Biochemist: The site mixes two problems. A strand edge offers backbone for pairing, while the helices beside it show greasy side chains interrupted by acidic ones. A binder must cover the greasy part without leaving the acids unanswered. The target is a PqqD family protein from Bacillota, and the binder is a nanobody, numbered straight along its chain.
Target: MRLIEDHILRRVHGNVVLVPLSDNETDFKGMIVLNHSGEFVCRMLQQDTNRERLIEGLALEYEMKPEQVAADLDAFLSELDACHILIR
Starting nanobody: QVQLVESGGGLVQAGGSLRLSCAASGRTSSINRMGWFRQAPGKEREFVAAISWRLGIMYYADSVKGRFTISRDNAKNTVYLQMNSLKPEDTAVYYCAALLDKDRPPWSLEYDYWGQGTQVTVSS

Backbone model:
């Protein structure tokens, strides 16, 4: 799974945002503001990866057990799916 | 059963600021996302901003990015919309909406609960 290539990560005043590359598209043209864990996941999703690697990465980065991060990760991936920016 | 009450609307000159509040009550533990929408006379209701409960992800319509900021108060089940650099085009009734555990885009009108709205009027 990975992010579609027409959205980029951009840092704005301490926050990271996902913005579409095309300013003229007909669908949602807004921006998504990420927190630190959302940024971490989205940077991993710039390359093809999987749920297991994402959980392991989050657990190591934030010194948490895999089961503590799994539900929040699944909810985040579902939000990216609903936005049509996640390739499974 | 979730109830939403908006407040903070009013009349403001162009370039001014307003802060809207939306207090959620009832079974608020089921809320996954809250959003702000607006409707000008004779126009369709349109997305403004949303905030996701679990990860604190924020979404902004292109027309308000850089001017509006959504935030929440975890202790009070309250969501805020700070509106800066207001323009006459921002004149509308602003609605708070709550989405429970559903898979919908933040800009979709398919939210489960809606407030009654608060009027924002920006004079030139």
What does the starting complex look like?

Structural biologist: Everything here is computed, not measured: the structures are predicted, and each change is judged by how a structure prediction model scores the interface. In the starting model, binder residues M58 and Y60 pair through their backbones with target strand residues V33 and M31. Binder L55 and I57 cover the target's F76. R33 forms a salt bridge with the target's E79, which also receives hydrogen bonds from S52 and Y59. W107 lies over the target's F28 and C83.

Biochemist: First candidate: M to V at position 58 in CDR2, with P to L at position 105 in CDR3. Does this pair make the nanobody a weaker binder?

Structural biologist: Yes, much weaker, by prediction, so the parent stays. M58 pairs with V33 and also covers it with its side chain; P105 only brushes the target's A82. Neither new residue is placed reliably. Valine is shorter than methionine and may cover V33 less well, but the two replacements aren't separated.

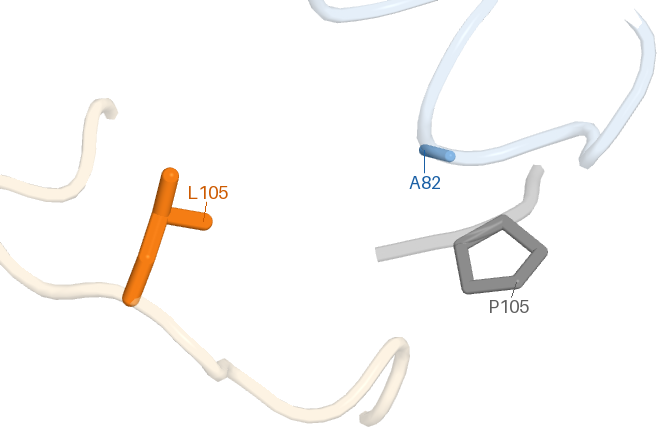
P to L at position 105, laid onto the earlier design's pose near target residue A82; old side chain gray, new one orange, target blue. In every panel, a dashed line is a polar contact in that particular model; the description keeps to bonds found in a majority of the models.

Biochemist: Next, R to A at position 33 in CDR1 and W to Q at position 107 in CDR3. Which describes this candidate better, a stronger binder than the parent or a weaker one?

Structural biologist: A weaker one, predicted by a large margin; the parent is kept. R33 holds the salt bridge to E79, and W107 covers F28 and C83. The model settles on no clear position for either substitute. Alanine is small and uncharged, so it probably has little to offer E79, though glutamine could share the blame.

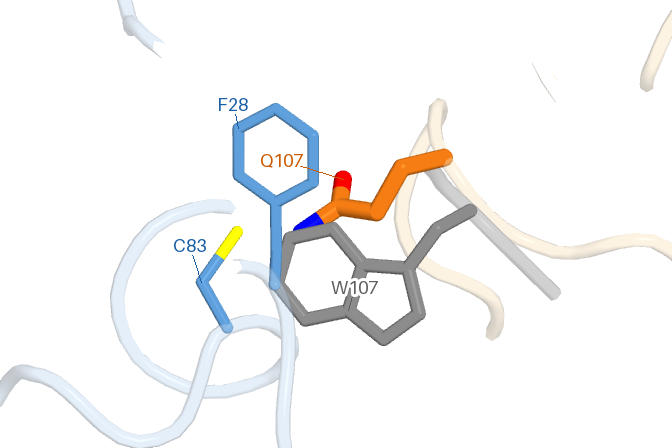
W to Q at position 107, with target residues F28 and C83.

Biochemist: Rate R to I at position 104 together with P to L at position 105, both in CDR3: positive, negative or null for affinity?

Structural biologist: Negative, most likely, and strongly so. The parent is unchanged. Both original residues merely graze A82, and the new ones have no trustworthy placement. So little contact is at stake that the contacts don't explain the size of the predicted loss.

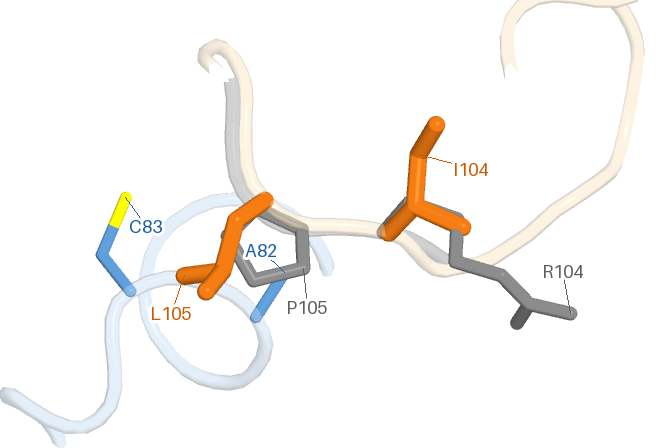
R to I at position 104 and P to L at position 105, with target residues A82 and C83.

Biochemist: Identify the impact of L to D at position 55 plus Y to L at position 59, both in CDR2.

Structural biologist: Predicted binding strength drops sharply, and the parent stands. L55 bonds to N35 through its backbone and lies against D72 and F76. Y59 touches I32 and C83 and hydrogen-bonds to E79. Neither replacement is confidently positioned. Leucine can't make a side-chain hydrogen bond, so the link from position 59 to E79 is probably lost; the share due to aspartate is unknown.

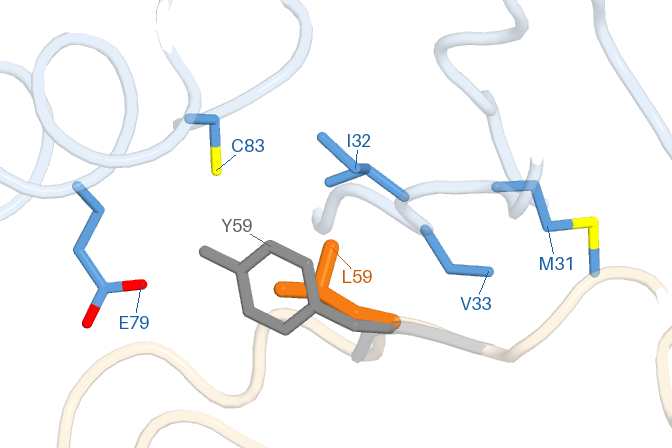
Y to L at position 59, laid onto the earlier design's pose, with target residues M31, I32, V33, E79 and C83.

Biochemist: Now keep Y to L at position 59, but pair it with S to D at position 52, also in CDR2. Is this predicted to be the better binder?

Structural biologist: No, predicted far worse, and the parent remains. S52 and Y59 both hydrogen-bond to E79, and the model gives neither substitute a dependable position. Aspartate would bring a negative charge towards the already negative E79, a likely source of repulsion, but this pair can't isolate it.

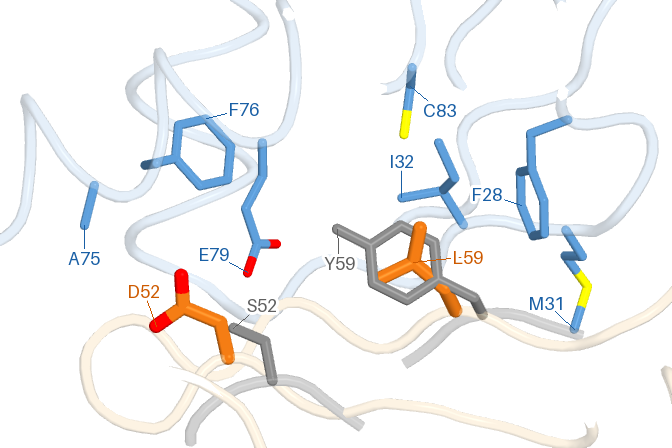
Y to L at position 59 and S to D at position 52, with target residues F28, M31, I32, A75, F76, E79 and C83.

Biochemist: Suppose Y to N at position 59 goes in with D to N at position 103 and R to T at position 104. Would the complex be more or less stable?

Structural biologist: Less stable, with a large predicted loss; the parent holds. D103 and R104 only skim the helix around A82, whereas Y59 has real contacts with I32, C83 and E79. All three new residues lack a reliable placement. Asparagine is polar but has no aromatic ring, so it may cover I32 and C83 poorly. That remains a guess while three changes travel together.

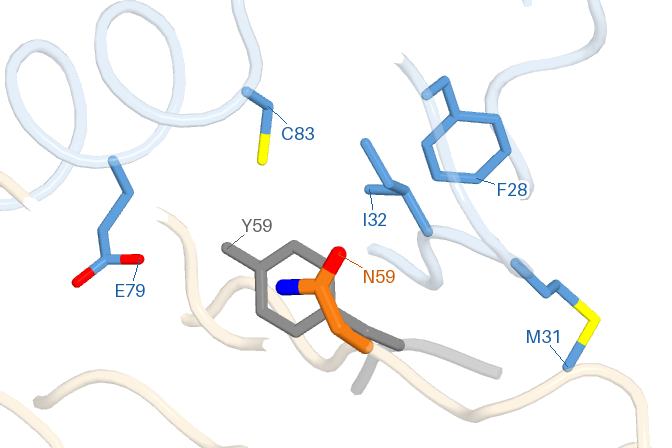
Y to N at position 59, with target residues F28, M31, I32, E79 and C83.

Biochemist: Does N to Y at position 32 in CDR1, with M to L at position 58 in CDR2, make this a weaker binder?

Structural biologist: No, a stronger one is predicted, and this candidate becomes the parent. N32 had only slight contact with E79; Y32 lies against it and hydrogen-bonds to it. L58 keeps both the backbone pairing and the side-chain contact with V33. The larger tyrosine plausibly helps by reaching E79, though the gain belongs to the pair.

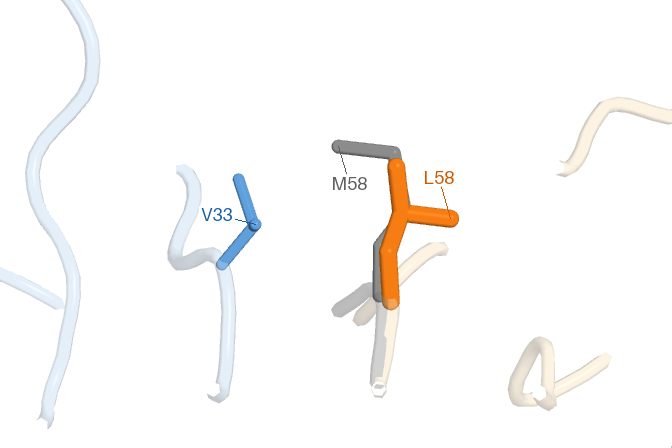
M to L at position 58, with target residue V33.

Biochemist: On that new parent, take R to K at position 33, I to P at position 57 and L to F at position 58. Stronger binder or weaker?

Structural biologist: Weaker, by a wide predicted margin, so the parent is retained. Yet K33 keeps the salt bridge to E79, P57 touches I32, L34 and F76, and F58 still pairs with V33. What disappears is Y32's contact and hydrogen bond with E79. That may contribute, but the contacts don't account for so large a drop.

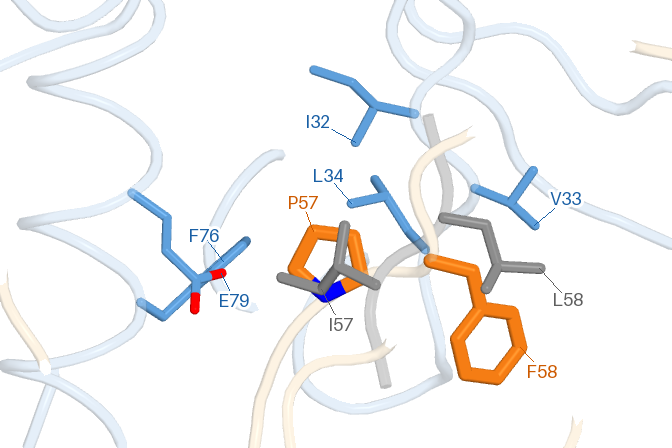
I to P at position 57 and L to F at position 58, with target residues I32, V33, L34, F76 and E79.

Biochemist: Rate a single replacement, R to Y at position 33: positive, negative or null for affinity?

Structural biologist: Positive, most likely, and it's the new parent. The salt bridge to E79 is gone, as is Y32's hydrogen bond there, but Y33 now lies against E79. L55 also regains contact with D72, while P106 lets go of C83. Because this change came alone, the predicted gain is its own. Tyrosine's broad aromatic side chain may make up for the lost charge.

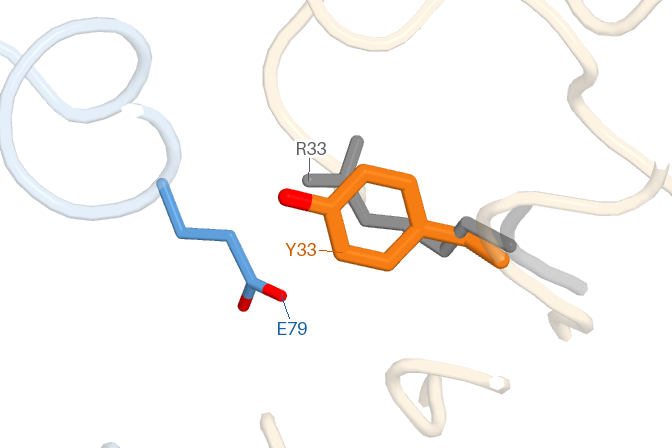
R to Y at position 33, with target residue E79.

Biochemist: Another single one: W to R at position 107. What is its impact on binding strength?

Structural biologist: Predicted binding strength falls steeply, and the parent stays in place. W107 covers F28 and C83, while R107 has no position the model can vouch for. The loss belongs to this replacement alone, but without a reliable pose the contacts can't say why.

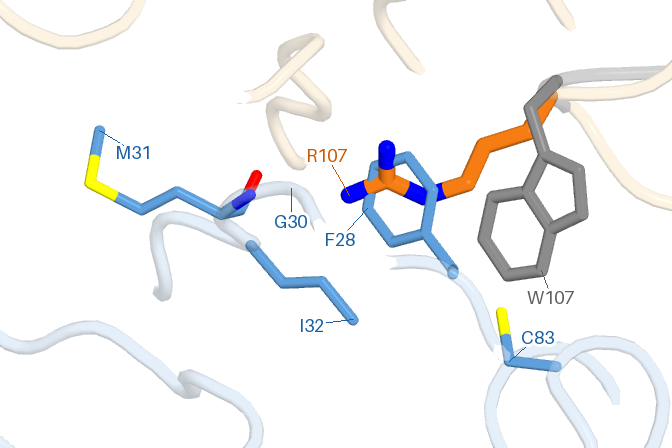
W to R at position 107, laid onto the earlier design's pose, with target residues F28, G30, M31, I32 and C83.

Biochemist: Then W to I at position 53 in CDR2, with L to D at position 99 and L to P at position 109 in CDR3. Is this candidate predicted to be the better binder?

Structural biologist: Yes, predicted better, and it takes over as the parent. None of the three positions has a steady contact with the target, before or after. The one recorded gain is elsewhere: Y32 recovers its hydrogen bond to E79. How the three changes bring that about, or which matters, the contacts don't show.

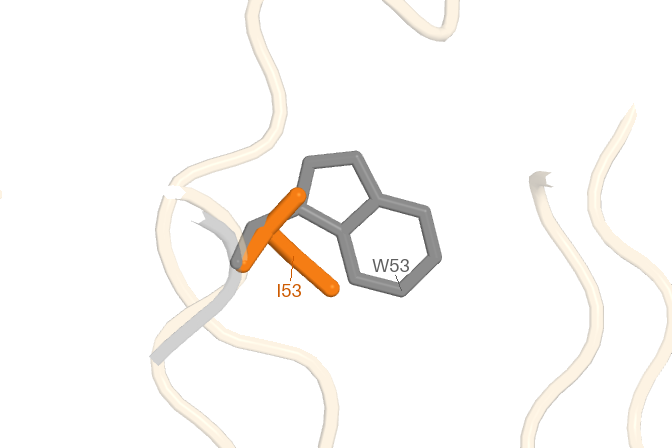
W to I at position 53, with no target residue close enough to be drawn.

Biochemist: If S to R at position 52 and R to Y at position 104 went in, would the complex be more or less stable?

Structural biologist: Much less stable, by prediction; the parent is not replaced. S52 hydrogen-bonds to E79, and R104 just grazes A82. Neither newcomer is placed with any certainty. Arginine's opposite charge might seem to suit E79, but it is far bulkier than serine and may not fit. Tyrosine at 104 could also be at fault.

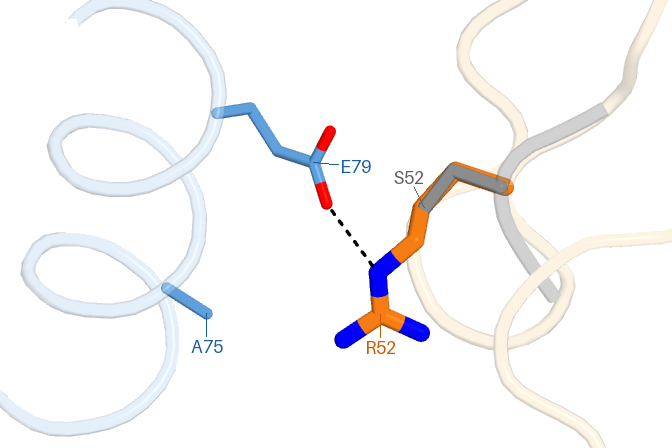
S to R at position 52, with target residues A75 and E79.

Biochemist: Does Y to H at position 33, with I to L at position 57 and R to K at position 104, weaken the binder?

Structural biologist: Yes, it is predicted to be far weaker, and the parent carries on. H33 gains a hydrogen bond to E79 but loses tyrosine's broader contact. Y32 also pulls away from E79, and L55 from D72. L57 touches the same L34 and F76 as before, and K104 still only brushes A82. Histidine's smaller ring may cover less, but the three changes remain entangled.

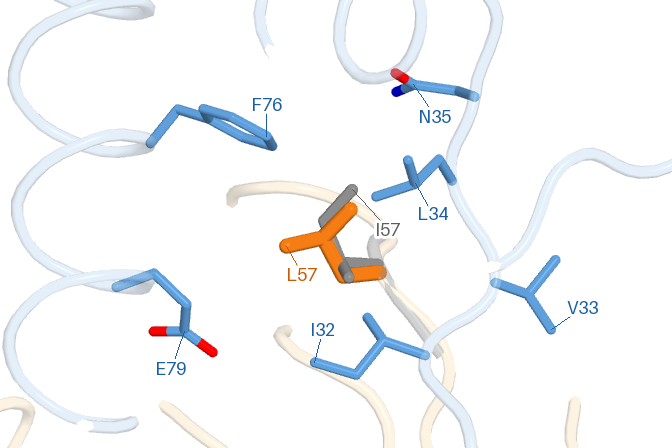
I to L at position 57, with target residues I32, V33, L34, N35, F76 and E79.

Biochemist: Y to H at position 33 again, now with R to M at position 54 in CDR2. Stronger or weaker than the parent?

Structural biologist: Weaker, by a plain predicted margin, so the parent stays. In the parent, R54 forms a salt bridge with D72 and lies against A75; M54 has no steady contact. Methionine carries no charge to answer D72, a likely cost. H33 does both touch and hydrogen-bond to E79, but Y32 loses its contacts there and S52 its hydrogen bond.

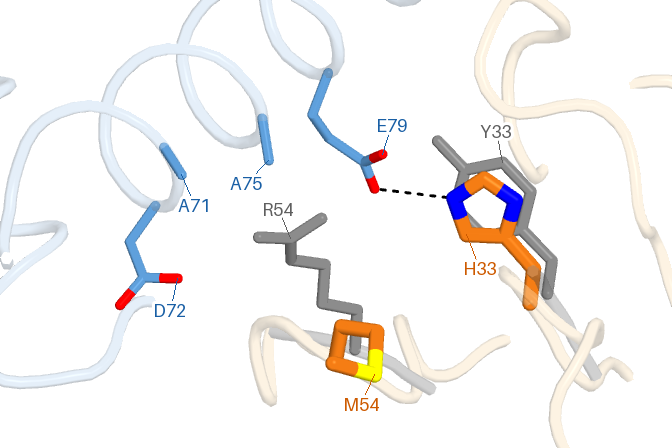
R to M at position 54 and Y to H at position 33, with target residues A71, D72, A75 and E79.

Biochemist: Rate S to R at position 52 with L to K at position 55.

Structural biologist: Negative, most likely, with a large loss, and the parent is kept. L55 spans D72, A75, F76 and E79 and bonds to N35 through its backbone. Neither K55 nor R52 settles into a believable position. A charged lysine is probably a poor match for F76, whatever it might offer the acids, though R52 may be as much to blame.

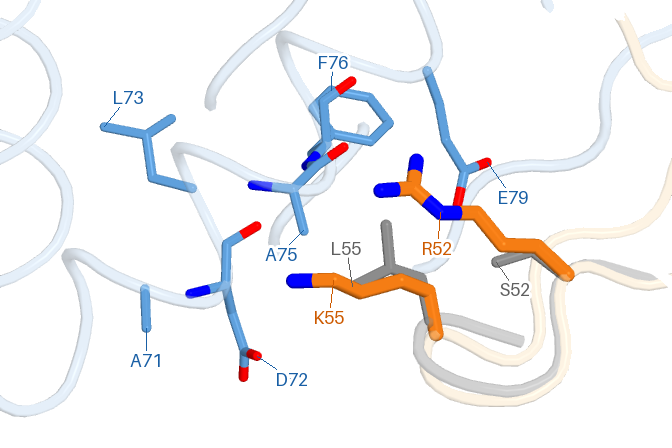
L to K at position 55 and S to R at position 52, laid onto the earlier design's pose, with target residues A71, D72, L73, A75, F76 and E79.

Biochemist: What is the impact of Y to H at position 32 plus D to G at position 103?

Structural biologist: Predicted binding strength is essentially unaffected, and the parent is not displaced. H32 has only light contact with E79, but Y33 picks up a hydrogen bond to it. Y59 and P105 gain contact with C83, while L55 loses D72 and I57 loses L34. These gains and losses may roughly cancel.

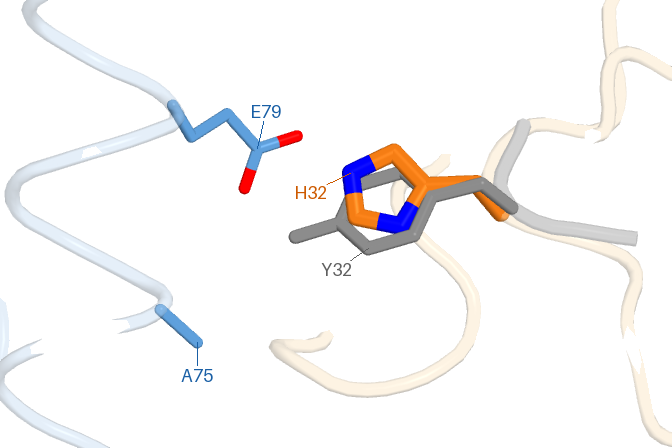
Y to H at position 32, with target residues A75 and E79.

Biochemist: Keep Y to H at position 32, but combine it with W to D at position 107. Is this predicted to be the better binder?

Structural biologist: Yes, predicted better, and it becomes the parent. Here H32 keeps both the contact and the hydrogen bond with E79. D107 still touches F28 but gives up C83, which P106 now covers. That handover may soften the loss of tryptophan, but the contacts don't show why the whole improves, or how the credit divides.

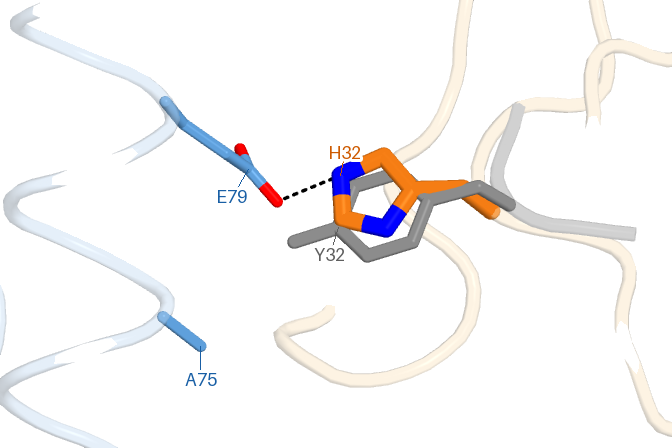
Y to H at position 32, with target residues A75 and E79.

Biochemist: So which design comes out on top?

Structural biologist: This last parent is the best of the series, predicted to bind far more strongly than the starting nanobody.
Best design: QVQLVESGGGLVQAGGSLRLSCAASGRTSSIHYMGWFRQAPGKEREFVAAISIRLGILYYADSVKGRFTISRDNAKNTVYLQMNSLKPEDTAVYYCAADLDKDRPPDSPEYDYWGQGTQVTVSS

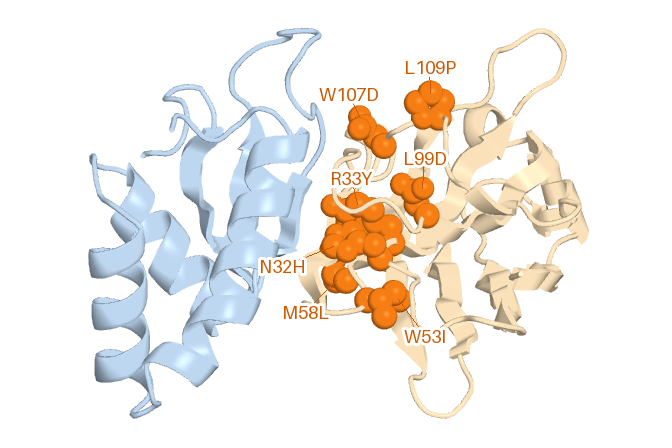
The whole final complex, target pale blue and binder pale orange, with side chains that differ from the start as orange spheres.

Biochemist: What does this target want from a binder, then?

Structural biologist: The predictions favor a CDR2 that runs along the strand and greasy side chains that reach the helix. L58 pairs with V33 and covers it, while L55 and I57 cover F76. Keep 55 greasy: aspartate and lysine there both sat in much weaker candidates, though never alone.

Around E79, the predictions favor aromatic and small polar residues over simply adding positive charge. Tyrosine at 33 has the clearest support, since it gained alone; histidine there appeared only in losing pairs and trios. At 32, tyrosine and histidine both look workable. Serine at 52 and tyrosine at 59 are best kept, as every candidate that changed them was predicted far worse, always with other changes present. R54 is worth keeping for D72, with the same caution.

At the F28 end, avoid arginine at 107, which failed alone in the predictions. Aspartate is acceptable there alongside H32, so an aromatic isn't essential. Treat 104 and 105 warily: their contacts are slight, yet every candidate that altered them was predicted to lose, always in company. Y60 pairs with M31 and was never varied, so its importance is inferred from contacts alone. Whether any of these designs truly binds is still unknown.